# Tuning an antibody against a bacterial methyltransferase domain

The target is a bacterial protein containing the DNA-binding domain of methylated-DNA-[protein]-cysteine S-methyltransferase.

Target sequence: MSIESSPVPLNKTARIEAIIALIPAGRVVSYGQVADLAGLPGRARLVGKVLRETDKVLPWHRVLGAAGTISLPKGSPSFAEQTGRLQREGVVVIGGRVRMKEWQWQPDLAELLFLLPF

The site centres on the loop from Leu72 to Ser76 and the following helix, from Pro77 to Arg88. A second patch runs from Leu51 to Trp60.

The starting binder is an antibody Fv: VH: EVQLLESGGGLVQPGGSLRLSCAASGFISRRAAMSWVRQAPGKGLEWVSSISRDGDFTYYADSVKGRFTISRDNSKNTLYLQMNSLRAEDTAVYYCARSLDTSPMDDYGMEVWGQGTTVTVSS VL: QAVLTQPASLSASPGASASLTCTLRSGINVGDYIIYWYQQKPGSPPQYLLRYYSDSNKQQGSGVPSRFSGSKDASANAGILLISGLQSEDEADYYCMIFHNSAFVFGGGTKLTVL

In silico complex, binder last:
């Protein structure tokens, strides 16, 4: 009799939260990259929804628009907070934009799969 | 359905200190940014200080920087304002306010207000 | 120069509309700001009415009638609170607020009289 443990599939929200929790300090990801790593390609808007609704303490400030933009009104306190959190981690933010080529998280896929619960 | 109740106001001499508290009660499904706003007798609203939902970021009006310290204890759903070196112009009703929108992208709206606690600074 | 300027008072008749302005000083642009609006009746704490950034980014406060609405007048560099179908209970002080230079700033308030 072969014993094979079937993992309980995480729902889409939990998968997105797990990816975001793993983003290292001083690195950034796009909404689309989070969706891709969570196995949900094309679901960038769902990532935004999860971040707006989660009750978990997550490094939400490390998630940016595809062009490295802070997707908040510039005259908002949340824009200032996201900017300040990134700068505290050493990320260069200029005009509400981060150069993704320099700061984007490039996880080792094998290591990532080892760390994920799904 | 979230309710806020301020306490700790009173009469104090110039140069004195007070600590205000704001207890949040009712259904609290999410943490949110919180703020202190004051209103001197017969005057308009003046923002005093705000704190992020996790307590990591604080903002202060220039008139209170270095004298007032905002803090929160999320395990008690309580906001604090430590007021030192009080001046006559700090005399006001102090309101606690909270956002109902807990998104980091939209939180800091002052959507729920307490009834206020009165601070009088007089010799 | 104050960051936000509101007229001190405004009068309007029951059933009419009132347009309350919140003018930003020169050098800053209303298009960049979320405009928050609050109502305060004598002896009571302020109550949140709504916020407006754009038609696709706005929020009505819970229980606030739809006859209250926000907008912007870019040519006047102003946020606008429109109250239509004025009722006697709309008589109150109205404050606007923005976040500017790491601080929330309230306008001086407008006393609306309904007569």
């Amino acid at each position: 009799m072969s014993i094979e443990s079937s993992p309980v599939p995480l729902n889409k929200t939990a998968r997105i939260e797990a990816i975001i929790a793993l983003i290292p300090a001083g690195r950034v990801v796009s909404y689309g990259q989070v969706a891709d790593l969570a196995g949900l390609p094309g679901r960038a808007r769902l990532v935004g929804k999860v971040l707006r609704e989660t009750d978990k303490v997550l490094p939400w400030h490390r998630v940016l628009g595809a062009a490295g933009t802070i997707s908040l009104p510039k005259g908002s306190p949340s824009f200032a907070e996201q900017t300040g959190r990134l700068q505290r981690e050493g990320v260069v933010v200029i005009g509400g934009r981060v150069r993704m080529k320099e700061w984007q998280w490039q996880p080792d896929l094998a290591e990532l799969l080892f760390l994920l619960p799904f | 359905e979230v309710q806020l109740l301020e306490s700790g106001g009173g009469l104090v001499q110039p140069g004195g200190s007070l600590r205000l508290s704001c207890a949040a009660s009712g259904f609290i499904s999410r943490r949110a940014a919180m703020s202190w706003v004051r209103q001197a007798p017969g005057k308009g609203l003046e923002w005093v200080s705000s704190i992020s939902r996790d307590g990591d970021f604080t903002y202060y009006a220039d008139s209170v920087k270095g004298r007032f310290t905002i803090s929160r204890d999320n395990s008690k759903n309580t906001l604090y304002l430590q007021m030192n070196s009080l001046r006559a112009e700090d005399t006001a009703v102090y309101y606690c306010a909270r956002s109902l929108d807990t998104s980091p992208m939209d939180d800091y709206g002052m959507e729920v207000w307490g009834q206020g606690t009165t601070v009088t600074v007089s010799s | 120069q104050a960051v936000l300027t509101q007229p001190a008072s405004l009068s309007a008749s029951p059933g009419a509309s009132a347009s309350l302005t919140c003018t930003l000083r020169s050098g800053i642009n209303v298009g960049d700001y979320i405009i928050y609006w609050y109502q305060q009746k004598p002896g009571s704490p302020p109550q949140y009415l709504l916020r407006y950034y754009s038609d696709s980014n706005k929020q009505q406060g819970s229980g606030v009638p739809s006859r209250f609405s926000g907008s912007k007048d870019a040519s006047a560099n102003a946020g606008i609170l429109l109250i239509s179908g004025l009722q006697s209970e709309d008589e109150a002080d109205y404050y606007c607020m923005i976040f500017h230079n790491s601080a929330f700033v309230f306008g001086g308030g407008t006393k609306l009289t309904v007569l």

H: and L: mark its heavy and light chains, unprefixed residues belong to the target, and numbering is sequential along each chain. Every structure and outcome here is computed rather than measured. Each mutant is made from, and compared with, the best design so far, called the reference.

## L:Phe99Val

L:Phe99, in CDR-L3, rests against Ser76, Pro77 and Ala80. Does valine here reduce affinity?

Result: Yes, predicted affinity falls sharply.

The mutant has no reliably modelled pose. Valine is probably too short to cover the junction of loop and helix.

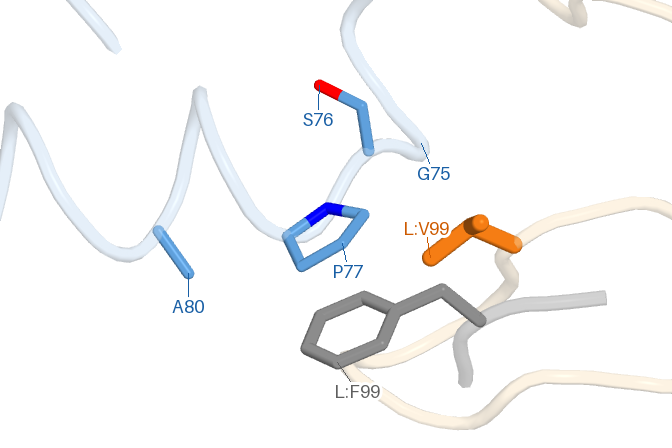
L:Phe99Val beside Ser76, Pro77 and Ala80, with the old side chain gray, the new one orange and target residues blue. The close-ups each come from a single predicted structure, whose polar contacts are dashed; some don't hold up in repeat predictions, and the text doesn't count them.

## L:Phe99Met

How would replacing the same ring with flexible methionine change engagement with the target?

Result: It greatly weakens predicted engagement.

Again, no convincing pose emerges. Length and hydrophobicity apparently cannot replace a flat, rigid ring.

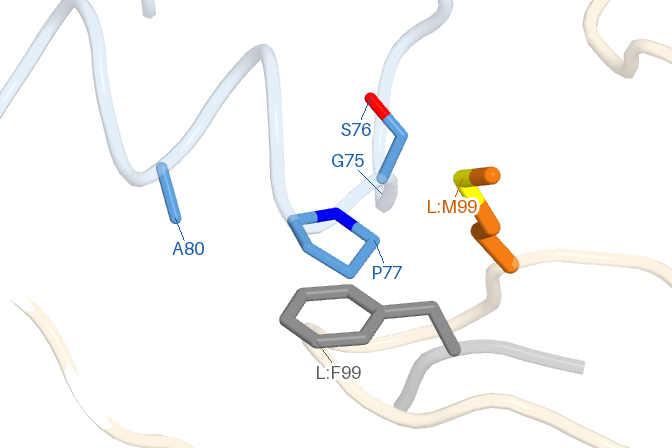
L:Phe99Met with Gly75, Ser76, Pro77 and Ala80.

## L:Phe99Gln

Does trading the ring over Pro77 for polar glutamine compromise binding?

Result: Yes, modelled binding suffers badly.

The antibody cannot be placed with confidence. An amide likely makes a poor partner for the nonpolar Pro77 and Ala80.

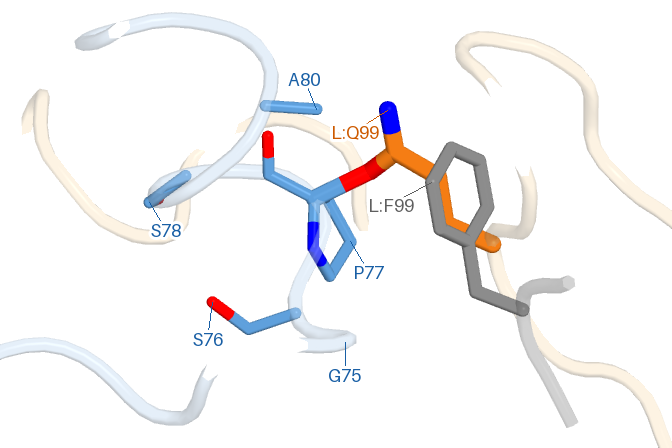
L:Phe99Gln with Ser76, Pro77, Ser78 and Ala80.

## H:Met105Ile

H:Met105, in CDR-H3, leans on Leu72. Where does an isoleucine mutant stand?

Result: About level with the reference in predicted binding.

Isoleucine also meets Leu72, suggesting that another hydrophobic side chain can do this job. Methionine stays.

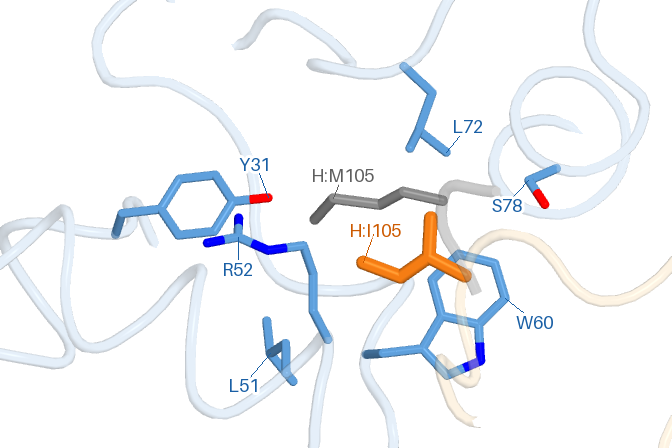
H:Met105Ile among Leu51, Arg52, Trp60 and Leu72.

## H:Met105Leu

Would leucine at this Leu72 contact count as affinity maturation?

Result: No, computed affinity stays roughly flat.

Leucine touches Leu72 and Arg52, and its backbone hydrogen-bonds to Ser78. The added contacts bring no evident benefit, so the reference holds.

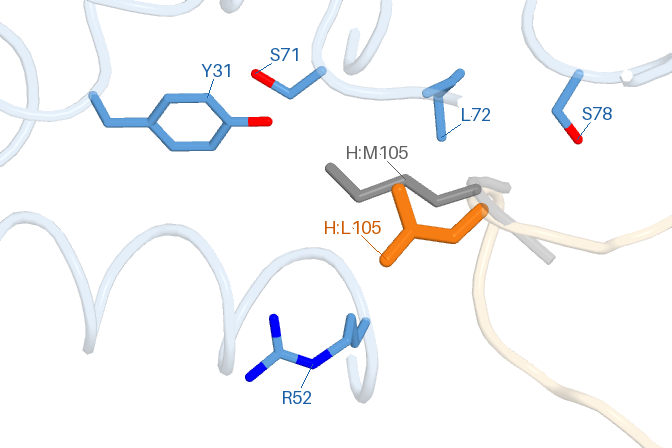
H:Met105Leu with Arg52, Leu72 and Ser78.

## L:Phe99Thr

Back in CDR-L3, threonine replaces the ring spanning Ser76, Pro77 and Ala80. Does this reduce affinity?

Result: Yes, expected affinity drops steeply.

No dependable pose is found. Small and polar, threonine probably leaves much of this surface uncovered.

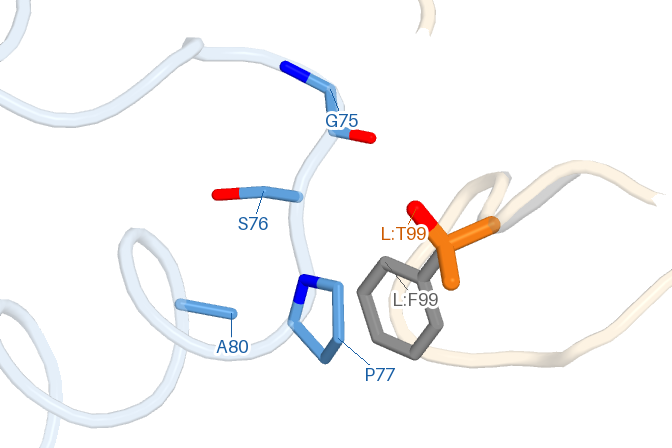
L:Phe99Thr laid onto the reference's pose, with Ser76, Pro77 and Ala80.

## L:Phe99Pro

How would proline in place of that phenylalanine change engagement?

Result: It weakens predicted engagement, though less than the earlier substitutions here.

Proline reaches only Ser76. The backbone hydrogen bond between L:Asp32 and Gly75 disappears, while H:Met105 gains contact with Trp60. Losing the packing against Pro77 and Ala80 plausibly hurts, but the contacts do not explain why proline costs less.

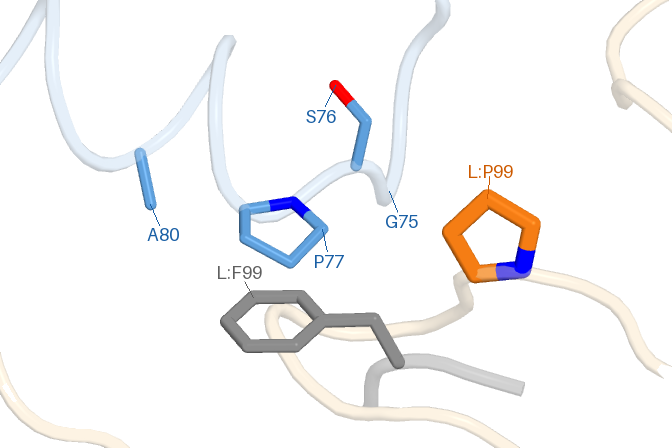
L:Phe99Pro with Gly75, Ser76, Pro77 and Ala80.

## H:Ser52Asn

H:Ser52, in CDR-H2, only grazes Glu81 and Arg85. Does asparagine compromise binding?

Result: No, it is a predicted improvement and becomes the reference.

Asparagine brushes the same pair just as lightly, while H:Met105 picks up Arg52 and Trp60. The benefit may be indirect, through a shift in how the loops sit.

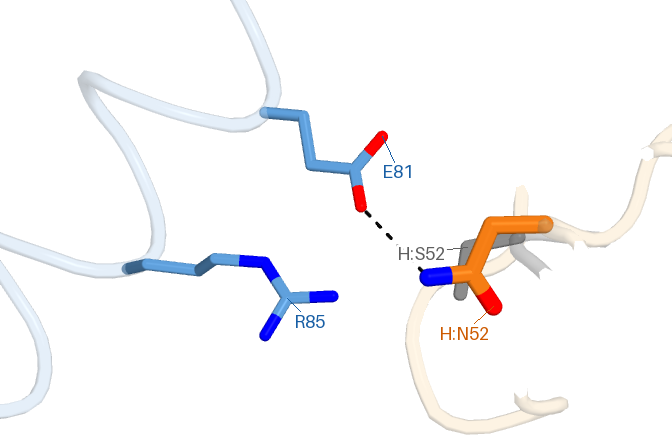
H:Ser52Asn near Glu81 and Arg85.

## H:Ser103Gly

H:Ser103, in CDR-H3, lies against Arg52. Where does a glycine mutant stand?

Result: Roughly level in modelled binding, so serine stays.

Glycine scarcely reaches Arg52. H:Met105 loses Leu51 and Arg52, and H:Arg30 loses its hydrogen bond to the Glu53 backbone. Meanwhile, H:Asp56 gains a salt bridge and a backbone hydrogen bond to Arg88, and H:Pro104 meets Thr54. These changes may cancel out.

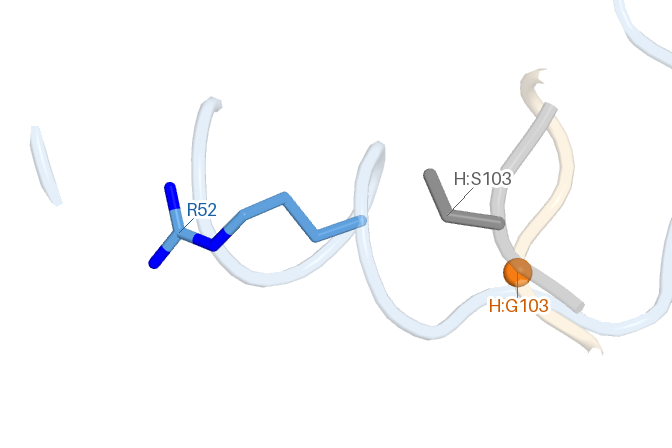
H:Ser103Gly beside Arg52.

## H:Met105Asn

H:Met105 now nestles against Leu51, Arg52 and Trp60. Would asparagine mature affinity?

Result: No, it erodes predicted affinity.

Asparagine contacts Trp60 and Leu72 and makes a backbone hydrogen bond to Ser78, but gives up Leu51 and Arg52. Since isoleucine and leucine are tolerated in the starting design, the likely problem is a polar amide in greasy surroundings.

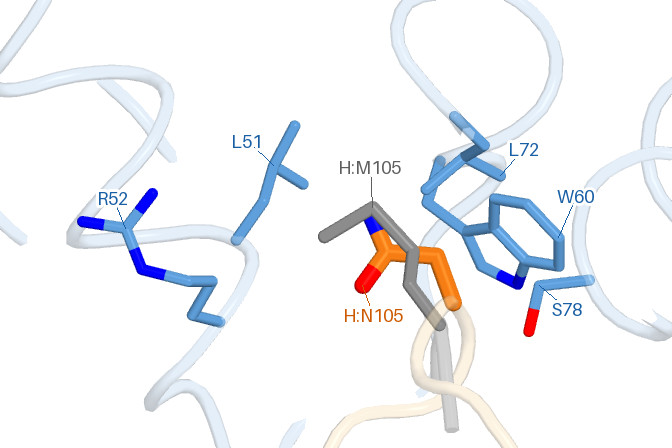
H:Met105Asn among Leu51, Arg52, Trp60, Leu72 and Ser78.

## L:Tyr36Arg

L:Tyr36, in CDR-L1, makes no lasting contact with the target. Does arginine reduce affinity?

Result: No, computed affinity seems steady.

Arginine finds no stable target partner either, which may explain why its charge matters little. The substitution is not kept.

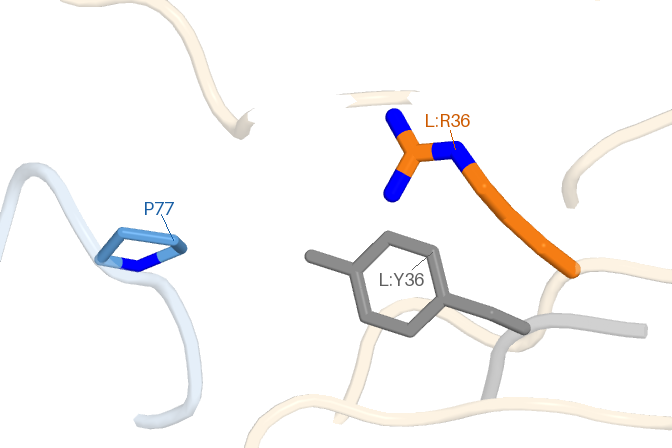
L:Tyr36Arg shown with Pro77.

## H:Tyr108Trp

H:Tyr108, in CDR-H3, sits against Pro77. How would tryptophan change engagement?

Result: It strengthens predicted engagement and joins H:Ser52Asn in the reference.

Tryptophan keeps Pro77 and adds a hydrogen bond to Ser78. Its indole, a broad ring with an NH donor, plausibly suits both neighbours. In CDR-H1, H:Arg30 gains packing with Glu53 and a salt bridge to Asp55, while H:Arg31 hydrogen-bonds to the Asp55 backbone. These may contribute too.

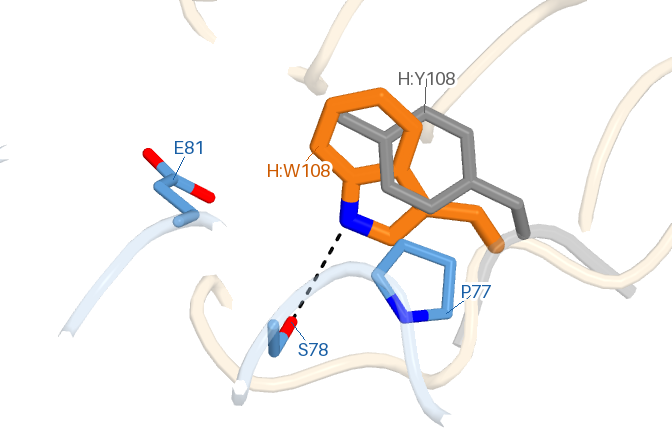
H:Tyr108Trp with Pro77, Ser78 and Glu81.

## H:Asp106Gly

H:Asp106, also in CDR-H3, hydrogen-bonds to Ser78 through its backbone. Does glycine compromise binding?

Result: No, modelled binding improves, and the substitution is carried forward.

Glycine preserves that bond, and the H:Met105 backbone now bonds to Ser78 as well. Added flexibility may let the loop settle better, and removing a negative charge could help near a helix bearing Glu81.

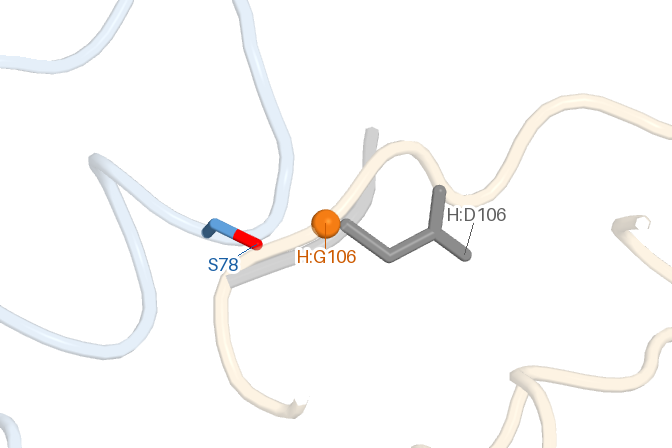
H:Asp106Gly beside Ser78.

## H:Tyr59Arg

H:Tyr59, in CDR-H2, covers Pro77 and Ala80 and hydrogen-bonds to the backbones of Pro77 and Glu81. Where does an arginine mutant stand?

Result: Behind the reference in predicted binding.

Arginine holds no consistent target contact, despite the acidic Glu81 nearby. H:Phe57 also loses Arg88, although H:Pro104 gains Leu51. Tyrosine's ring and hydroxyl probably fit this helix better than a flexible charged chain.

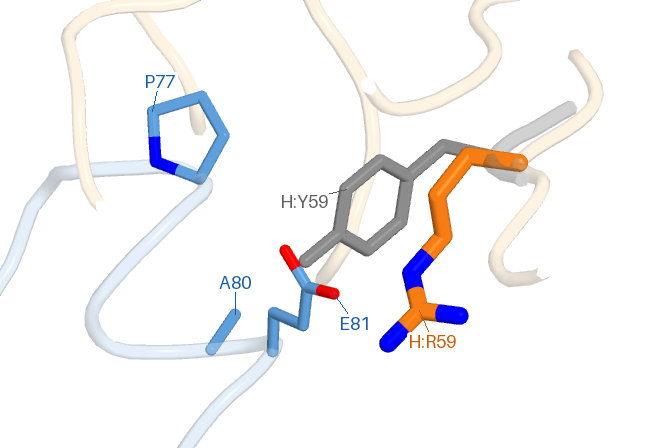
H:Tyr59Arg with Pro77, Ala80 and Glu81.

## H:Ser52Asn + H:Asp106Gly + H:Tyr108Trp

This combination ranks best in the series, with a confidently modelled interface and predicted binding far better than the start's. In this complex, H:Asn52 hydrogen-bonds to Glu81.

Final sequence: VH: EVQLLESGGGLVQPGGSLRLSCAASGFISRRAAMSWVRQAPGKGLEWVSSINRDGDFTYYADSVKGRFTISRDNSKNTLYLQMNSLRAEDTAVYYCARSLDTSPMGDWGMEVWGQGTTVTVSS VL: QAVLTQPASLSASPGASASLTCTLRSGINVGDYIIYWYQQKPGSPPQYLLRYYSDSNKQQGSGVPSRFSGSKDASANAGILLISGLQSEDEADYYCMIFHNSAFVFGGGTKLTVL

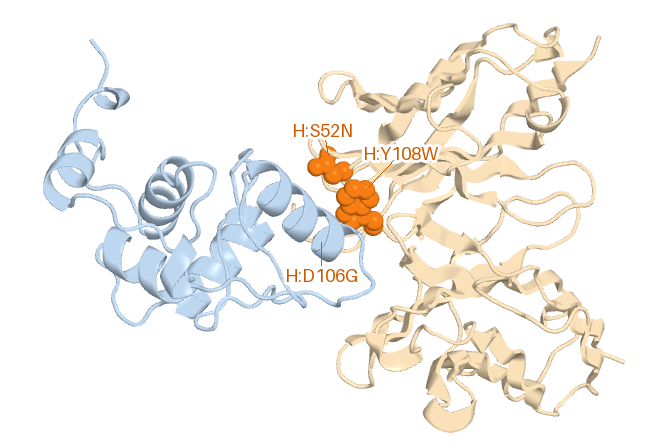
The final complex, with the target pale blue, the binder pale orange and the side chains that differ from the start as orange spheres.

## What this target wants

The predictions favor aromatic rings around Pro77: phenylalanine at L:99, tyrosine at H:59 and tryptophan at H:108, the last two also supplying hydrogen bonds. They favor a hydrophobic side chain at H:105, near Leu51, Trp60 and Leu72, followed by glycine at H:106, with the backbone of both engaging Ser78. Beside Glu81, asparagine is preferred to serine at H:52.

The salt bridge from H:Asp56 to Arg85 and the light chain's contacts with Pro73 and Gly75 also support the modelled interface, though no substitution tests them directly. H:103 and L:36 each tolerate the one change tried.

The predictions disfavor nonaromatic replacements at L:99, even hydrophobic ones, along with a small polar residue at H:105 and arginine at H:59.